# Antibody Fv design against a Pseudomonas phage tail assembly chaperone

Target, a phage tail assembly chaperone from Pseudomonas (possibly one domain of it): MSYAVRNDGQGWRAVSGPDNVGNDEWYCIGIPPDPVPSPLTKEELAATERSYRDQELARGVWLRDRHRDQTEIAMVTTLSADQFIQLLVHMQALRDWPQSADFPDANFRPVAPTWMAEHIS

Starting Fv, with heavy chain (HC) and light chain (LC) each numbered sequentially: VH: EVQLVQSGAEVKKPGSSVKVSCKASGGTISKYLISWVRQAPGQGLEWMGGYIPFFDVKNYAQKFQGRVTITADESTSTAYMELSSLRSEDTAVYYCARGGAVREGRILRLTLALAYWGQGTLVTVSS VL: DIQMTQSPSSLSASVGDRVTITCRASQSISTYLNWYQQKPGKAPKLLIYDADSLQSGVPSRFSGSGSGTDFTLTISSLQPEDFATYYCQQTHSYPFTFGQGTKLEIK

Folding the sequences together gives this model.
């Protein structure tokens, strides 16, 4: 059995020979490869990036509220003054992410302060 | 380069108030820490308070709580410190100072160290 | 409030000497410690931020070290223009307190 396999990996069809293969296909004898998932659309990438931003903002709000609560009752805060300001700057960068020229390219997401990684694991 | 220029020396009577201005040029004040630090004659440095206008973050040293107000006018890039109920012990040089920033890759990290200082304003409180 | 204690209160040294000034915090401040130089009649000048980072435009003979509660400013080869008073400051927690100062006199 021979097949015309799509170059984008989205599927295949049976063919009688190589003359029946389209420009966007390659000729395969034997078992054709399983289809791969389609690339995300621009709208799907944007939705993914807004969801990421919203999740990161929610974590930021929790940290900010904890710091403010600790300050209000005059207890020793878990974050240093420097860390708290870094948090506020990062939250603002997240709010601004959808307006960036690089949005929705995940490689250009706002970079979190290094100390926030200890709250992810 | 950021420069901070303060208002001129003042002579005040006990019980009055003083308002010192600090104008920034060559940079913005909005996203940075603006601190006020004083120095009495022959004495060390004393941190009074700080303000980050963009984030509305204000803190005052306990000693000055209730007497000091730090504000900013972003349209003129000018910070202000007002100290009320003046006493002779408030005679000092008053400095404004601004924090800095360090770029670490794509991160702009604000520093709370006072990278830029005004020239100081002598406030004399006497009868 | 976090108290910052400097040692010594004053010292005299000769040009070319290695000078060490220490600063101790009353509780851990991680690395959030800054060093300033102040000459008579002038505003302070930032030398070192975050314990060991050299501020732009500051000569490399100045260095800082330490973490937690104990910090050191070192001048590797003292110059005549280094006559000044030196202050440490913590920026870990408000209020951002200064040490009492160390006066360095050049012999």

All structures and effects on binding described here are computational predictions, and none has been measured.

## CDR-L3 and CDR-H3

Step 1 makes HC S30N/LC T91F, and the Fv is predicted to bind more tightly than the starting design. LC T91, in CDR-L3, only grazes target A81 and D82, whereas the larger phenylalanine rests against D82. An unfavorable close approach between LC D50 and target D82, both negatively charged, also disappears. HC position 30, in CDR-H1, has no lasting contact with the target as either serine or asparagine. Better filling and less repulsion around target D82 are a plausible explanation, although the mutations are not tested separately. Both carry forward, and this design becomes the incumbent.

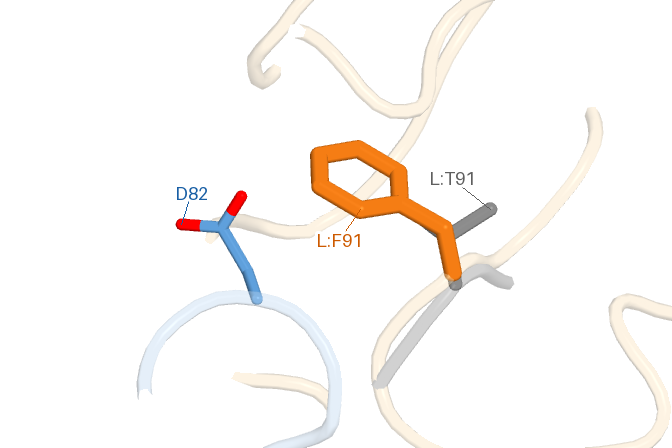
LC T91F beside target D82, with the old side chain in gray, the new one in orange and target residues in blue. Only one of the repeated predictions is pictured each time, with dashes for its possible hydrogen bonds; the text goes by what most predictions agree on, which may be fewer bonds.

Step 2 looks at HC R106Y/L110M, and the predicted call is sharply reduced binding. Both positions are in CDR-H3. HC R106 lies against target F108 and V111 and hydrogen-bonds to the backbone of target R109, while tyrosine finds no stable contact. HC L110 covers I85 and V89 on a target helix, but methionine keeps only I85. Branched leucine may fit this hydrophobic surface better than a slender, flexible methionine, though the loss cannot be assigned to either mutation. The incumbent stays.

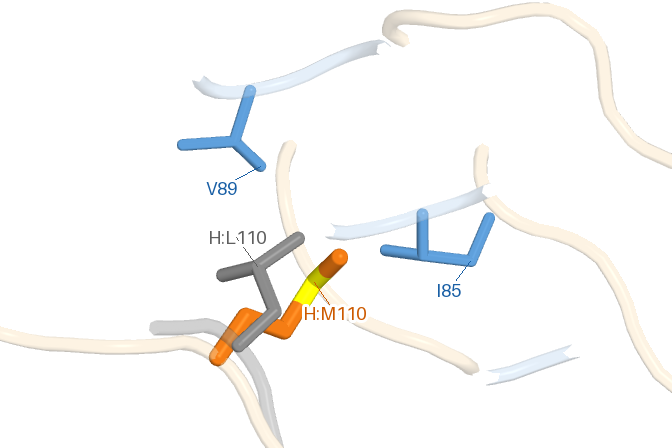
HC L110M with target I85 and V89.

In step 3, the computed binding call for HC R106G/I107L with LC F91T is a large loss. Glycine gives up the hold that HC R106 has on the target's F108–V111 loop. Next to it, leucine at HC 107 meets target V111 just as isoleucine does. Reverting LC 91 to threonine leaves only a light touch on target A81 and D82, and LC D50 again comes close to the like-charged D82. This undoes the contact changes of step 1, which may account for part of the drop. None of the three is kept.

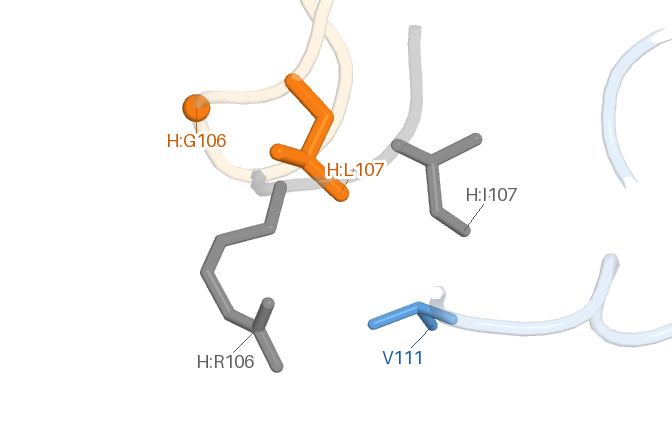
HC R106G/I107L near target V111, with the old binder laid onto the new pose.

Step 4, HC R106G/LC S53T, leaves the Fv predicted to bind about as well as the incumbent. HC 106 again loses its contacts with target F108, R109 and V111. LC 53, in CDR-L2, does not engage the target before or after. Unless LC S53T compensates in some unseen way, the arginine contributes less than its contacts suggest. The drop in step 3 therefore probably involves HC I107L, LC F91T or the combination. The incumbent is unchanged.

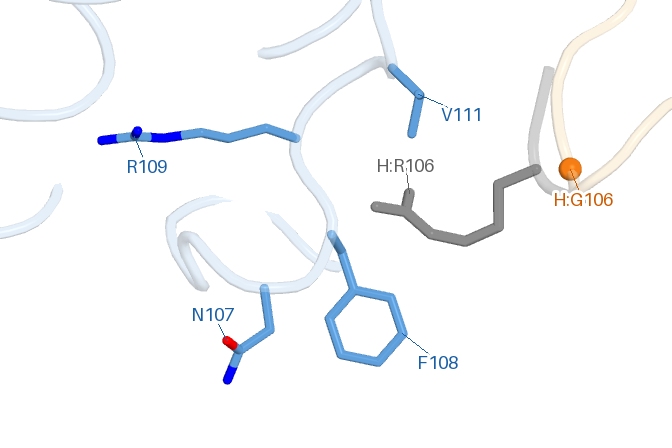
HC R106G with target N107, F108, R109 and V111.

If HC I107R/LC H92L is made, as in step 5, binding is expected to be better. HC I107 contacts only target V111. Arginine keeps that contact, extends to target P113 and hydrogen-bonds to target Q86. Its long aliphatic stem and polar tip seem suited to a spot where a nonpolar loop lies near a polar helix residue. In CDR-L3, LC 92 keeps its backbone-to-backbone hydrogen bond with target A81, which needs no particular side chain. The new contacts point toward the arginine, but a contribution from the leucine cannot be excluded. Both mutations enter the incumbent.

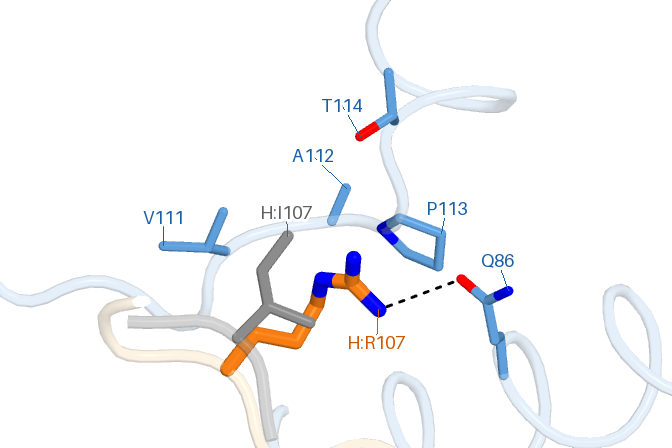
HC I107R with target Q86, V111, A112, P113 and T114.

Step 6 makes HC R106L/R109V with LC F96L, and predicted binding is far weaker. The variant cannot be placed reliably on the target, so only the incumbent's contacts can be read. There, HC R109 forms a salt bridge with target D82 and leans on Q86, LC F96 in CDR-L3 sits against target A81, and HC R106 holds the target loop. Valine cannot form a salt bridge, and leucine offers A81 less surface than a phenyl ring. Given step 4, these are likelier causes than the loss of the arginine at HC 106, though nothing isolates them. The incumbent stands.

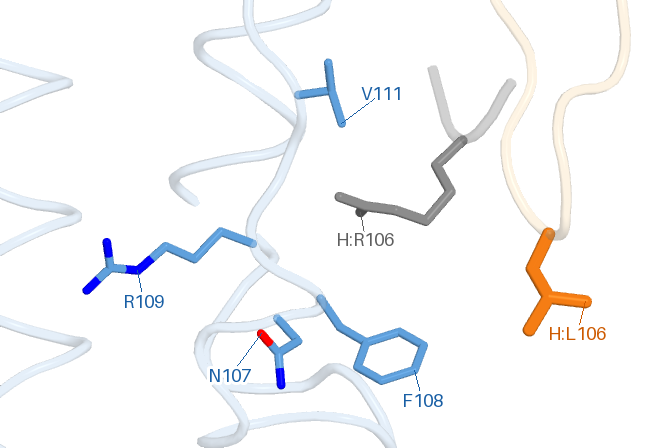
HC R106L near target N107, F108, R109 and V111, with the variant laid onto the earlier design's pose.

## CDR-H2 and the surrounding loops

In step 7, HC L33F/K58L/N59H is predicted to enhance binding. Neither HC 33 in CDR-H1 nor HC 58 in CDR-H2 makes a persistent target contact, before or after. HC N59 has none either, and the histidine that replaces it only brushes target T71. Meanwhile, HC V57 loses its contact with target I85. These contacts do not explain the gain, which could come indirectly from a change in how the loops are supported. All three mutations join the incumbent.

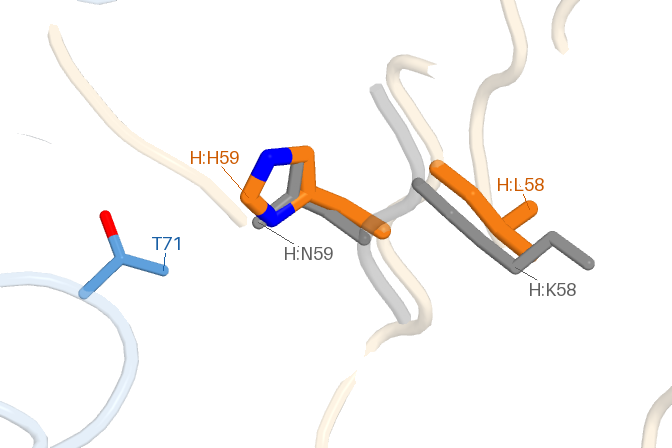
HC K58L/N59H with target T71.

For step 8, HC F54R/R107L with LC F96V, the computed call is a large loss. No dependable pose emerges. In the incumbent, HC F54 in CDR-H2 lies against target Q92, HC R107 links target Q86 with V111 and P113, and LC F96 meets target A81. The mutations exchange a flat ring for a charged chain, remove the hydrogen-bonding tip at HC 107 and shorten the side chain facing A81. Any of these could matter, and none is carried forward.

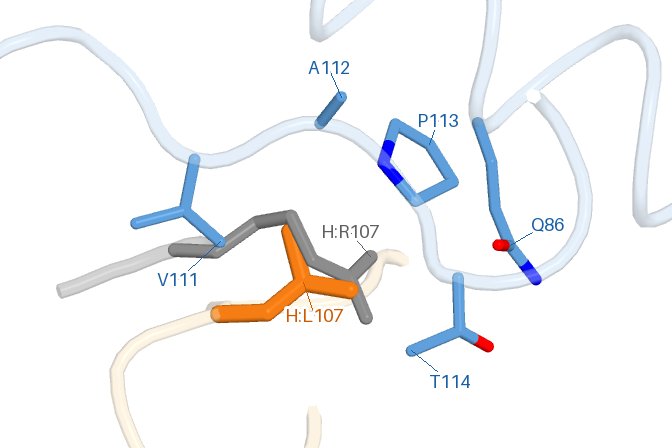
HC R107L with target Q86, V111, A112, P113 and T114.

Step 9, HC F55L/L112I, makes the Fv bind worse in the prediction. HC F55, in CDR-H2, spreads over target L88, V89 and Q92, and its backbone hydrogen-bonds to target R68. Leucine retains L88 and V89 but loses the rest, and the neighboring HC F54 also leaves Q92. In CDR-H3, isoleucine at HC 112 keeps target D82 and I85 but gives up A81. LC L92 gains a contact with target S80, without making up the difference. Both replacements remain hydrophobic, which suggests that size and shape matter along this helix. The incumbent is retained.

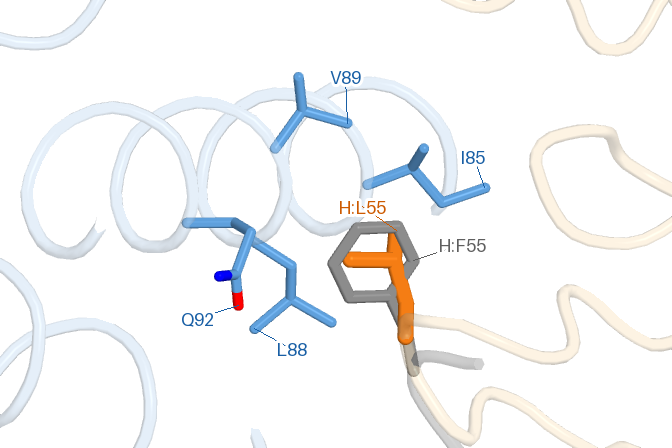
HC F55L with target I85, L88, V89 and Q92.

With HC I52D/LC Y32K in step 10, binding is likely to be much poorer. The modelling yields no trustworthy complex. In the incumbent, HC I52 in CDR-H2 makes a hydrophobic contact with target I85, and LC Y32 in CDR-L1 hydrogen-bonds to target S80 while resting against S80 and D82. Aspartate would put a charge against a nonpolar side chain, which is usually costly. Lysine might in principle pair with target D82, but it lacks the tyrosine's ring, and any such benefit does not rescue this variant. Both mutations are dropped.

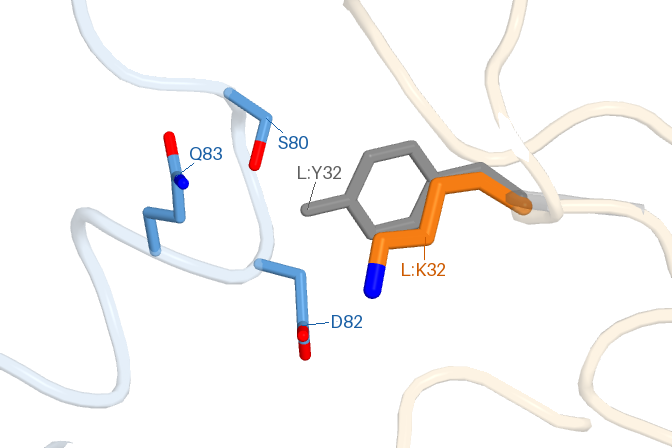
LC Y32K near target S80, D82 and Q83, with the variant laid onto the earlier design's pose.

Step 11 makes HC V57A/L108I with LC L92I, and the Fv is predicted to bind more loosely. HC V57, in CDR-H2, skims target F84 and L88, and the shorter alanine loses touch with them. HC 108, in CDR-H3, stays in marginal contact with target V89. Isoleucine at LC 92 keeps the backbone hydrogen bond to target A81 and adds contact with S80. These small changes do not clearly explain the loss. As in step 9, extra contact with target S80 does not guarantee a better design. The incumbent stays.

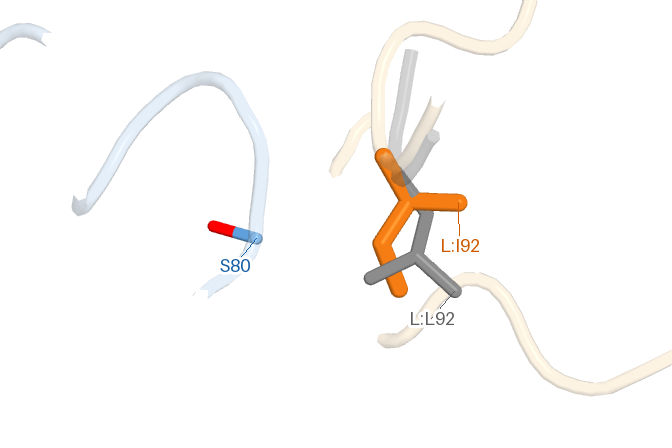
LC L92I with target S80.

## The loops facing target S80 to I85

Step 12 looks at LC Y32V/Y94G, and the predicted call is greatly reduced binding. Valine loses the hydrogen bond to target S80 and the ring's contact with S80 and D82. Glycine at LC 94, in CDR-L3, leaves nothing to meet target A81. The effect spreads, as HC L112 and LC F91 come away from target D82 and HC R109 from target Q86, although HC V57 regains target I85. The tyrosines may help seat the neighboring residues at the start of this helix. Neither mutation is kept.

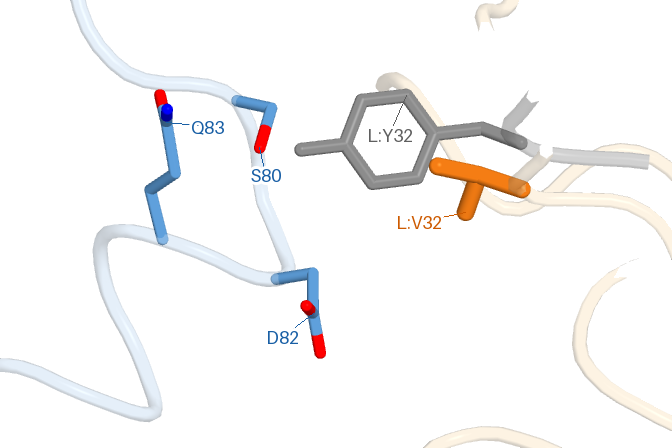
LC Y32V with target S80, D82 and Q83.

In step 13, the computed binding call for LC Y32T/Y94L is a loss. Threonine has a hydroxyl but appears too short to replace tyrosine, and it makes no stable target contact. Leucine at LC 94 only just reaches target A81, and LC F91 again loses target D82. The drop is smaller than in step 12, perhaps because leucine preserves some bulk that glycine does not, though LC 32 differs as well. The incumbent holds.

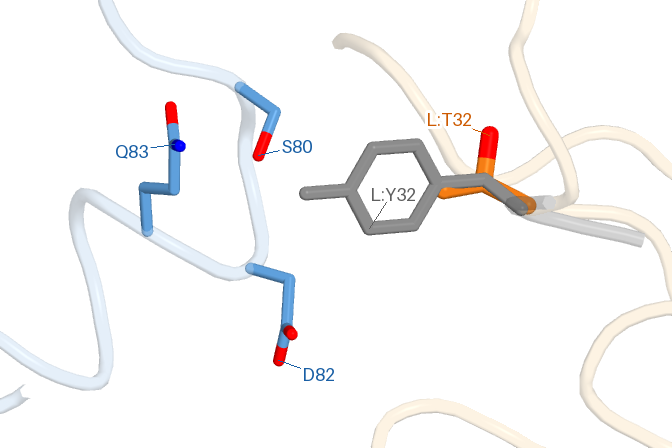
LC Y32T with target S80, D82 and Q83.

Step 14, HC I52R/R106L with LC Y32T, leaves the Fv predicted to bind far worse. Its position on the target is too uncertain to give new contacts. The mutations replace the isoleucine against target I85, the arginine along target F108–V111 and the tyrosine at target S80 and D82. As in step 10, a charge at HC 52 accompanies a large drop, which fits a preference for a nonpolar residue there. Both steps also remove LC Y32, however, so that preference remains an inference. The variant is set aside.

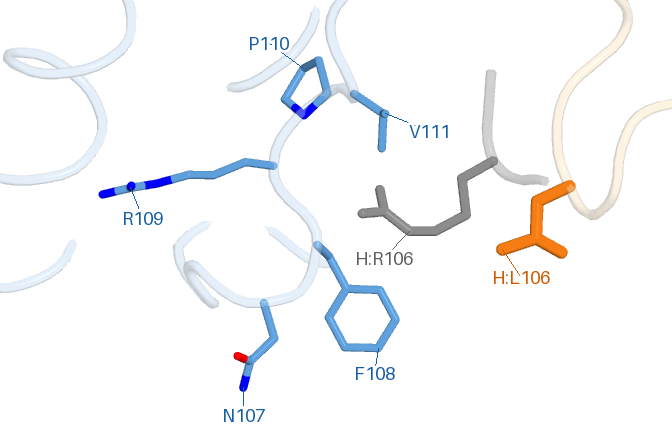
HC R106L near target N107, F108, R109, P110 and V111, with the variant laid onto the earlier design's pose.

If HC R107S/L110I/L112K is made, as in step 15, binding is expected to be much poorer. This CDR-H3 variant has no well-defined pose. Serine is probably too short to span target Q86, V111 and P113 as arginine does. Isoleucine moves the branch point of the side chain that covers target I85 and V89. Lysine brings a charge to where HC L112 nestles among target A81, D82 and I85, a largely nonpolar spot despite the aspartate. The individual effects cannot be separated, and the incumbent remains.

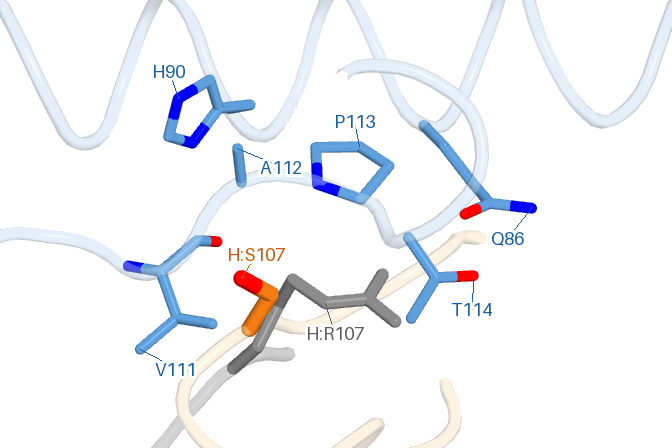
HC R107S near target Q86, H90, V111, A112, P113 and T114, with the variant laid onto the earlier design's pose.

## The resulting interface

The best design overall is the one from step 7, carrying HC S30N/L33F/K58L/N59H/I107R and LC T91F/H92L. It is predicted to bind far better than the starting Fv, and its interface is modelled with confidence.

Final sequence: VH: EVQLVQSGAEVKKPGSSVKVSCKASGGTINKYFISWVRQAPGQGLEWMGGYIPFFDVLHYAQKFQGRVTITADESTSTAYMELSSLRSEDTAVYYCARGGAVREGRRLRLTLALAYWGQGTLVTVSS VL: DIQMTQSPSSLSASVGDRVTITCRASQSISTYLNWYQQKPGKAPKLLIYDADSLQSGVPSRFSGSGSGTDFTLTISSLQPEDFATYYCQQFLSYPFTFGQGTKLEIK

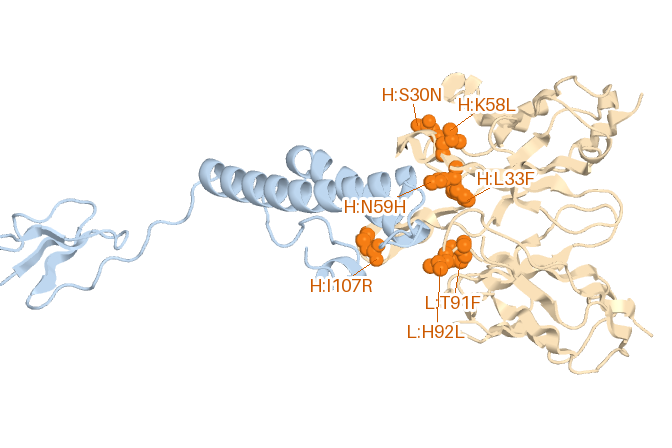
The whole final complex, with the target in pale blue, the binder in pale orange and side chains that differ from the start as orange spheres.

## What the target favors

The predictions favor a binder that covers the target helix from A81 to Q92 and reaches the loop around V111. Every step combines mutations, so preferences at single positions are inferred.

At target S80–D82, the favored arrangement is a group of aromatic side chains, LC Y32, F91, Y94 and F96, with the Y32 hydroxyl bonding to S80. HC R109 supplies a positive partner for target D82, and LC 92 holds target A81 through its backbone. Along target I85, L88, V89 and Q92, the predictions favor closely fitting nonpolar residues: HC I52, L110 and L112, and the rings of HC F54 and F55. Between target Q86 and V111–P113, they favor a long side chain with a hydrogen-bonding tip, as in HC R107. HC R106 contacts the target loop but appears less essential, since a glycine variant fares about the same.

The predictions argue against shrinking the LC aromatics, removing the salt bridge to target D82, letting an acidic residue approach D82, or placing charges against target I85. Even conservative hydrophobic swaps along the helix call for caution, while positions with little or no direct contact, such as HC 33, 58 and 59, are worth exploring.